# A minibinder against a Yersinia response regulator

The starting design is a 71-residue minibinder whose fourth strand pairs, backbone to backbone, with a putative two-component response regulator from Yersinia. Neighbouring strands and a helix add side-chain contacts. All structures and outcomes here are computed, not measured, with effects inferred by comparing predicted interfaces.

Target: MCNTLVMVVDEHPLIRSAVTALIKRKGEQTLDTGCHLKAIKLITAYKPDLIILEILKQEGLALDFVKKIKAISPRSKILIFSSLRSVIFIRKCLAAGVQGYVNKRESLDNLEGVIDAVLSGHCCFPDIDLSNDTSAMLLM

Starting design: GRLRKVSETTLEVRNSKGERVRARVTIYRDEDAPDDNPRYVIRIRTPRGSMLLIPPGALERLEEVVRSLAN

The two are predicted to dock like this:
């Protein structure tokens, strides 16, 4: 009996539909919304196993939203699906307890692979330069 | 955590489209993690890009995960 519930939070209707279709093809259950306020209500009610969260706007507001999700549903895994490319932001997501990060400019096949990795218990991020001081933050 | 390279190898895997993909897999050990609770960081490089993978503990299901990420 498969009870994995994957939630998609993405304001763009076509992207939200494409990601939802991908999840359904994998045989998982899904919820979706384009509204962050509705997302909080749905997360409170359903405690999804994975939340795929699109972030188009300011990094600070995005991290506040991640913290809110973690407070409401600490067992939900979070995968960021965003066009933001900031290494500093990616590191802040890792530090905030996000399990994965995928840049929206990559293919949906790449997103599917990261979903599989995260659901299997791994964290999966774009290659962050491991030289010097940057590697020290990766796991902390 | 200071990372020490402990292994580097090339895997040939079939991705979800059936394509054979060569993945360069580098395994790092977090030297700050104790021996009884080891922590690893894995760099997976393919022609399409490079990813970092952090397993939940010991190295489990690595080849399966590499295959999934070779898309």
């Amino acid at each position: 009996m498969c009870n994995t519930l994957v939630m998609v939070v993405d304001e763009h209707p076509l992207i939200r539909s494409a990601v939802t279709a991908l999840i359904k093809r994998k045989g998982e259950q899904t919820l979706d919304t384009g509204c962050h306020l509705k997302a909080i209500k749905l997360i409170t009610a359903y405690k999804p196993d994975l939340i795929i969260l699109e972030i188009l706007k300011q990094e600070g507001l995005a991290l506040d939203f991640v913290k809110k999700i973690k407070a409401i549903s600490p067992r939900s895994k979070i995968l960021i699906f965003s066009s933001l490319r900031s290494v500093i932001f990616i590191r802040k997501c890792l530090a905030a307890g996000v399990q994965g990060y995928v840049n929206k400019r990559e293919s949906l096949d790449n997103l599917e692979g990261v979903i599989d990795a995260v659901l299997s218990g791994h964290c999966c991020f774009p290659d962050i330069d491991l030289s010097n001081d940057t590697s020290a933050m990766l796991l902390m | 955590g200071r990372l020490r390279k402990v292994s580097e190898t090339t895997l040939e895997v079939r991705n979800s489209k059936g394509e054979r993909v060569r993945a360069r897999v580098t395994i790092y050990r977090d030297e700050d993690a104790p021996d009884d609770n080891p922590r690893y960081v894995i760099r997976i490089r393919t022609p399409r890009g490079s990813m970092l993978l952090i397993p939940p503990g010991a190295l489990e299901r690595l080849e399966e995960v590499v295959r999934s990420l070779a898309n």

Each mutant is made from the baseline, the best binder so far.

## Lysine 17 to leucine, leucine 52 to valine, isoleucine 54 to glutamate, asparagine 71 to valine

Lys17 and Asn71 contact target Asp109, while Leu52 and Ile54 pair with target Phe125 and Cys123. Following these mutations, predicted binding is far worse than the baseline's. No reliable pose emerges. Charge at the hydrophobic position 54 is one possible cause.

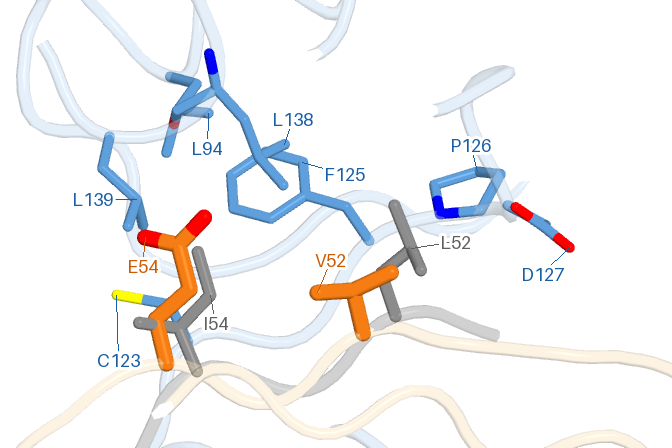
Leucine 52 to valine and isoleucine 54 to glutamate, overlaid on the baseline pose near target Phe125 and Cys123 (old side chains gray, new orange, target blue). Only one of the repeated predictions is pictured each time, with dashes for its possible hydrogen bonds; the text follows the consensus of the predictions, so the two can differ.

## Valine 13 to phenylalanine, valine 41 to phenylalanine, serine 50 to proline, leucine 53 to phenylalanine

Val13 has no lasting contact, Val41 meets target Leu138, Ser50 hydrogen-bonds to target Asp127, and Leu53 lies against target His122 and Cys124. Predicted affinity sinks far below the baseline. Placement is uncertain; proline's lack of hydrogen-bond donors and the aromatic bulk could both contribute.

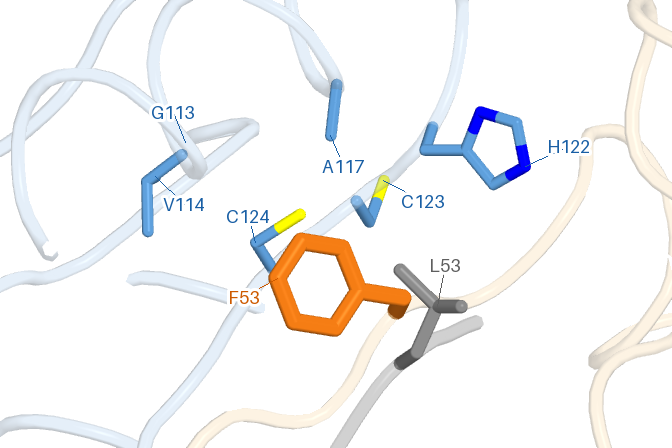
Leucine 53 to phenylalanine, with target Val114, His122 and Cys124.

## Leucine 3 to arginine, aspartate 30 to serine, serine 50 to asparagine, isoleucine 54 to alanine

Leu3 touches target Leu130, Asp30 grazes target Leu139, and Ser50 and Ile54 join the strand pairing. This mutant is modelled as a far looser binder than the baseline. With no dependable pose, lost hydrophobic surface is only a tentative explanation.

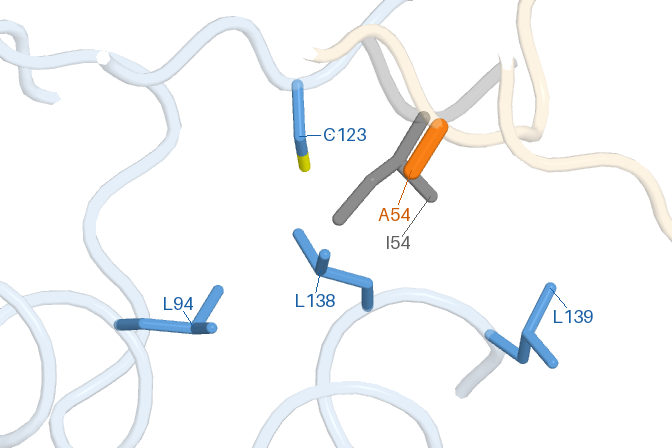
Isoleucine 54 to alanine, with target Cys123 and Leu138.

## Leucine 53 to phenylalanine

Leu53, resting on target His122 and Cys124, now changes alone. In silico, affinity declines steeply from the baseline. This mutation suffices to unsettle the pose, suggesting that the site cannot accommodate a rigid ring.

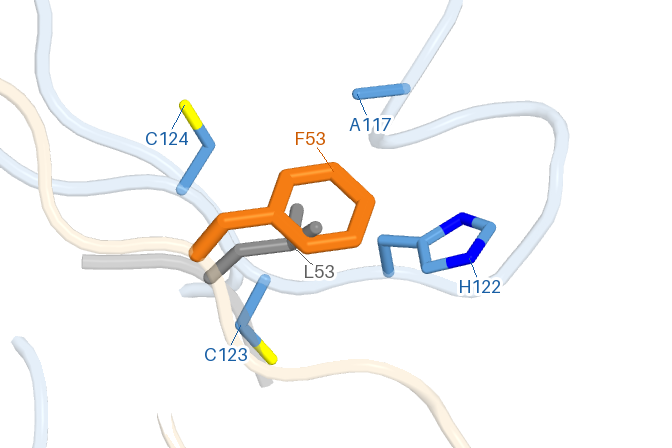
Leucine 53 to phenylalanine, with target Ala117, His122 and Cys124.

## Tyrosine 28 to glutamate

Tyr28 leans on target Leu130. The predicted outcome is a decline in binding. Glu28 finds no lasting partner, and although binder Arg43 gains a hydrogen bond to the backbone of target Ile128, contacts around target Asp127 thin out. A carboxylate is probably a poor cover for leucine.

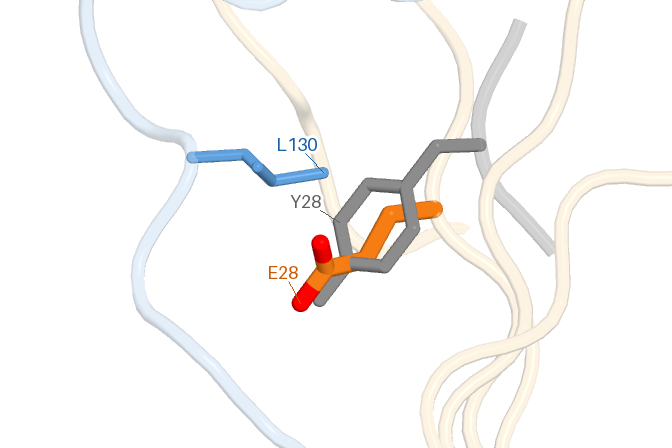
Tyrosine 28 to glutamate, with target Leu130.

## Leucine 52 to methionine

Leu52 nestles among target Asp127, Ile128 and Leu130. After this mutation, the target is expected to be bound less well than by the baseline. Met52 keeps the backbone pairing but loses target Ile128, so branched leucine may fill the space better.

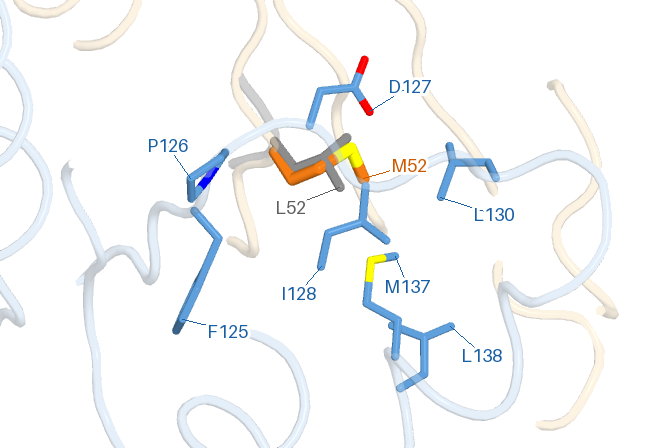
Leucine 52 to methionine, with target Phe125, Ile128 and Leu130.

## Asparagine 71 to glutamate

Asn71 sits against target Asp109. Computed affinity falls below the baseline. Glu71 brings negative charge beside that aspartate, and binder Lys17 loses its salt bridge to it, which points to repulsion.

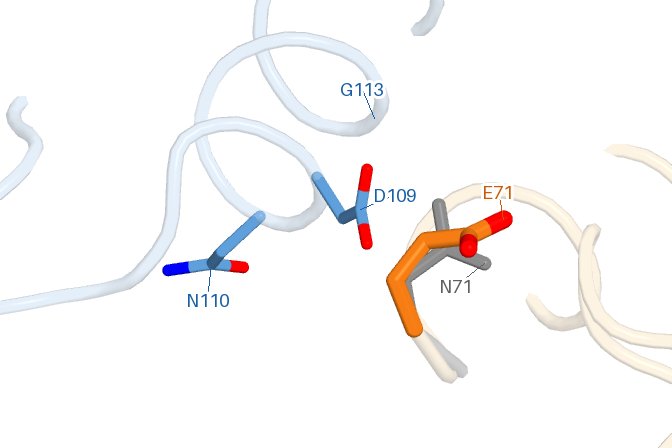
Asparagine 71 to glutamate, with target Asp109 and Asn110.

## Leucine 3 to isoleucine, methionine 51 to arginine, leucine 52 to methionine, proline 56 to histidine

Leu3 and Leu52 share target Leu130, Met51 skims the target strand, and Pro56 covers target Gly121 and His122. The result is a looser predicted binder than the baseline. Arg51 gains a salt bridge to target Glu106 and a hydrogen bond to the backbone of target Tyr101, but His56 makes only faint contact. That loss and Met52, unfavorable alone, may outweigh the gains.

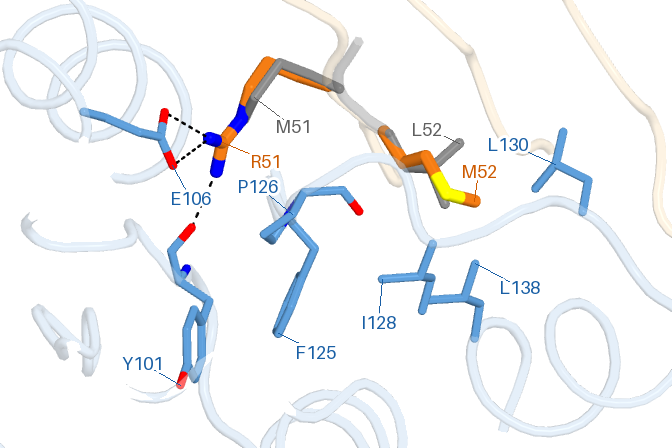
Leucine 52 to methionine and methionine 51 to arginine, with target Tyr101, Glu106 and Leu130.

## Serine 68 to leucine

Ser68, on the binder's helix, scarcely reaches target Gly113 and Asp116. In silico, affinity improves, and this mutant becomes the baseline. Leu68 settles against both, while binder Leu69 gives up target Gly113. The longer side chain plausibly fills the hollow that glycine leaves on the target helix.

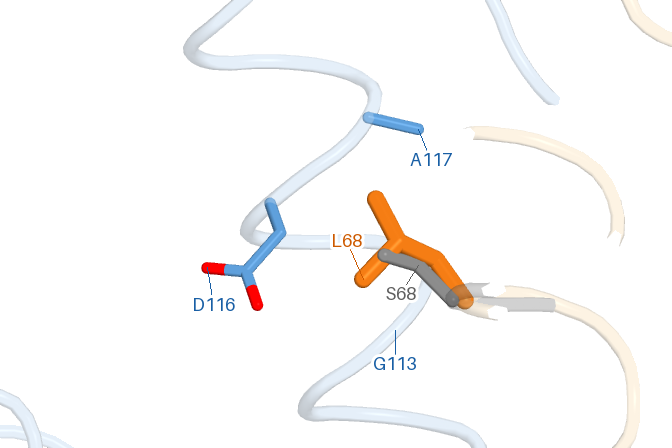
Serine 68 to leucine, with target Gly113, Asp116 and Ala117.

## Tyrosine 28 to arginine, leucine 53 to methionine, isoleucine 54 to glutamate, leucine 69 to isoleucine

Tyr28 lacks a persistent contact in this baseline, Leu53 and Leu69 share target Cys124, and Ile54 pairs with target Cys123. The computed outcome is a large decline in binding. No pose is trustworthy. Glu54 is again a suspect, though untested alone.

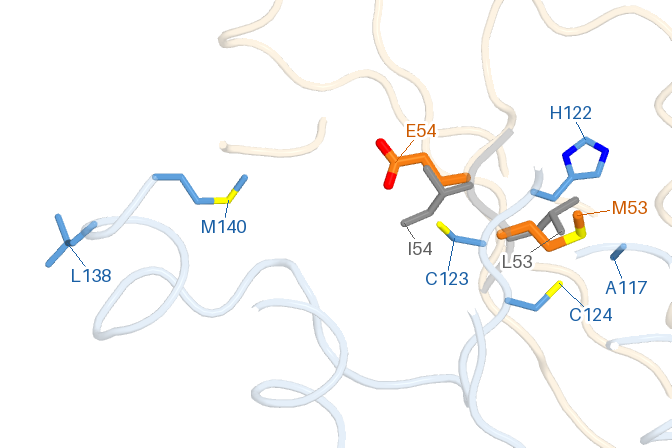
Leucine 53 to methionine and isoleucine 54 to glutamate, with target His122, Cys123 and Cys124.

## Arginine 20 to proline

Arg20, in the second strand, makes no sustained target contact. Following the mutation, binding is predicted to be weaker than the baseline's. Pro20 makes none either, so contacts offer no explanation; proline may disturb the binder's own sheet.

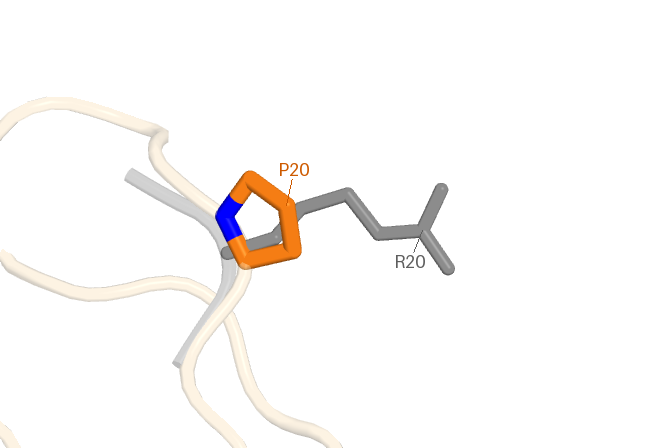
Arginine 20 to proline, with no target residue close enough to draw.

## Serine 16 to glutamine, arginine 43 to lysine, leucine 53 to methionine, leucine 69 to glutamine

Ser16 brushes target Asp109, Arg43 salt-bridges target Asp127, Leu53 meets target His122 and Cys124, and Leu69 covers target Val114 and Cys124. Expected affinity drops below the baseline. Lys43 and Met53 preserve their contacts, but Gln69 hardly engages, and binder Asn71 loses a hydrogen bond to target Asp109. Weaker helix packing may be responsible.

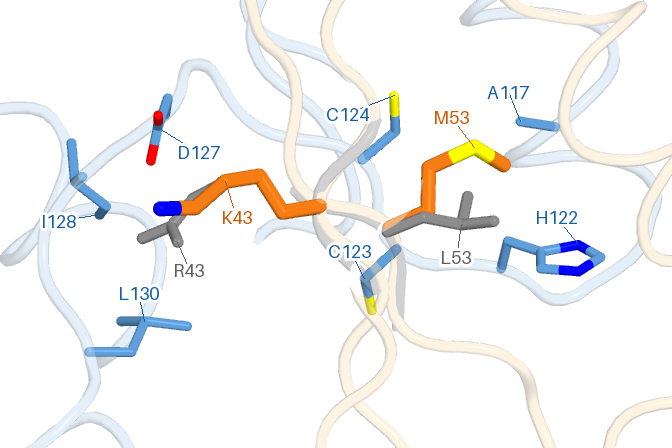
Leucine 53 to methionine and arginine 43 to lysine, with target His122, Cys124 and Asp127.

## Glycine 1 to glutamate

Gly1 has no regular partner on the target. The mutant is modelled as a tighter binder and becomes the baseline, keeping Leu68. Glu1 only grazes target Asn132, but binder Arg2 and Asp30 now reach target Leu139, and binder Leu3 meets target Ser135. The benefit seems indirect, perhaps from a less flexible terminus.

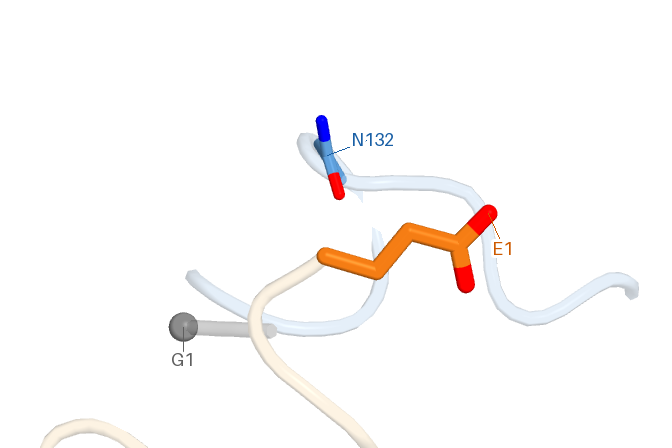
Glycine 1 to glutamate near target Asn132, with the old binder overlaid on the new pose.

## Arginine 2 to glutamine, valine 41 to tryptophan, leucine 53 to tyrosine, valine 65 to serine

Arg2 and Val41 touch target Leu139, while Leu53 and, faintly, Val65 touch target His122. In silico, affinity falls far below the baseline. The binder cannot be placed reliably. Tyr53 may crowd the site as phenylalanine seems to, although the other mutations could contribute.

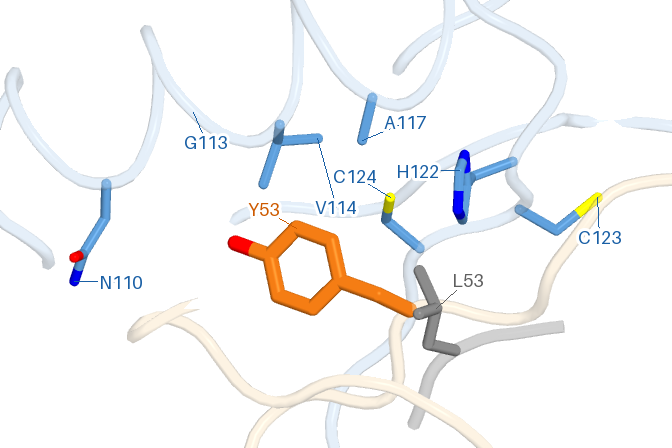
Leucine 53 to tyrosine, with target Ala117, His122 and Cys124.

## Leucine 3 to valine, leucine 11 to isoleucine, valine 41 to isoleucine, alanine 58 to arginine

Leu3 contacts target Leu130 and Ser135, Val41 contacts target Leu139, and Leu11 and Ala58 have no stable target partners. The predicted outcome is improved binding, and all four mutations enter the baseline. Ile41 spans target Leu130, Ser135, Leu138 and Leu139, while Val3 keeps only Ser135. Binder Arg2 adds target Asn132 and Ala136. Closer packing along the target's last helix is a likely reason, though no single mutation can be credited.

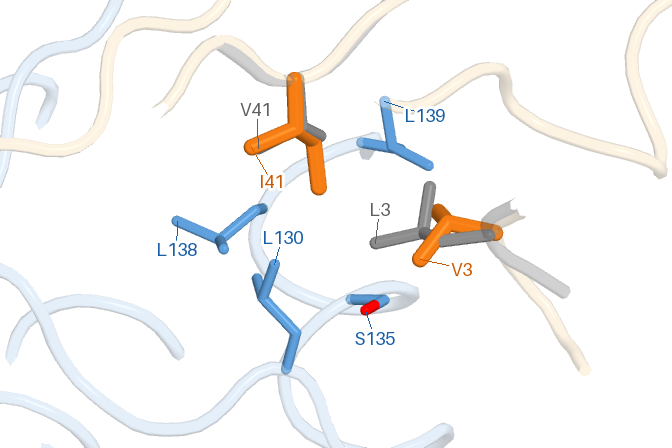
Valine 41 to isoleucine and leucine 3 to valine, with target Leu130, Ser135, Leu138 and Leu139.

## Isoleucine 54 to proline

Ile54 shares a backbone hydrogen bond with target Cys123 and touches target Leu138. After this mutation, the target is expected to be bound far worse than by the baseline. Pro54 contacts target Leu94, Cys123 and Phe125, but the hydrogen bond disappears, and binder Arg2 and Ile41 lose some packing. Lacking an amide hydrogen, proline probably frays the strand pairing.

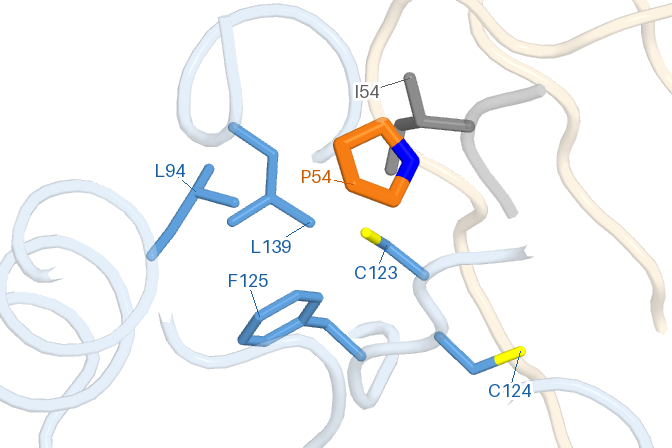
Isoleucine 54 to proline near target Leu94, Cys123 and Phe125, with the old binder overlaid on the new pose.

## The final design and what the target wants

The best design carries Glu1, Val3, Ile11, Ile41, Arg58 and Leu68. It is predicted, with a confidently modelled interface, to bind far better than the start.

Final design: ERVRKVSETTIEVRNSKGERVRARVTIYRDEDAPDDNPRYIIRIRTPRGSMLLIPPGRLERLEEVVRLLAN

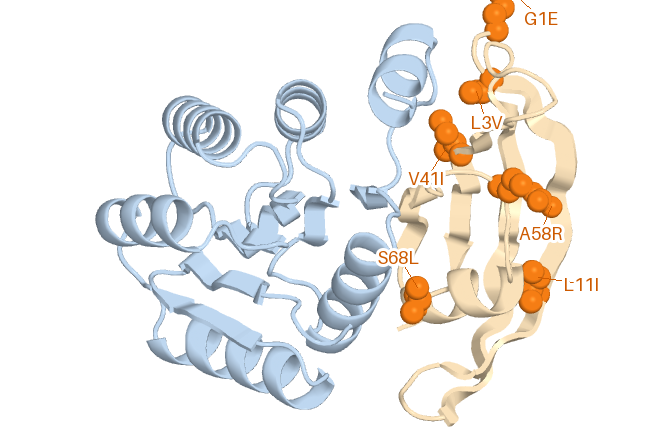
The final complex, with the target pale blue, the binder pale orange and side chains changed from the start as orange spheres.

The predictions favor an intact binder strand, with Ser50, Leu52 and Ile54 hydrogen-bonded to the backbones of target Asp127, Phe125 and Cys123. Leucine is preferred to methionine at 52 and to phenylalanine at 53.

Around this strand, they favor aliphatic side chains: Leu68 over target Gly113, Leu69 against target Val114 and Cys124, and Ile41 among the target's C-terminal leucines, although evidence for the last two comes from combined mutations. At the rim, the favored design has glutamate at position 1, Tyr28 on target Leu130, and Lys17 and Arg43 opposite target Asp109 and Asp127.

They disfavor proline at binder strand positions 20 and 54, aromatic rings at 53, and glutamate at 28, at 71 and possibly at 54.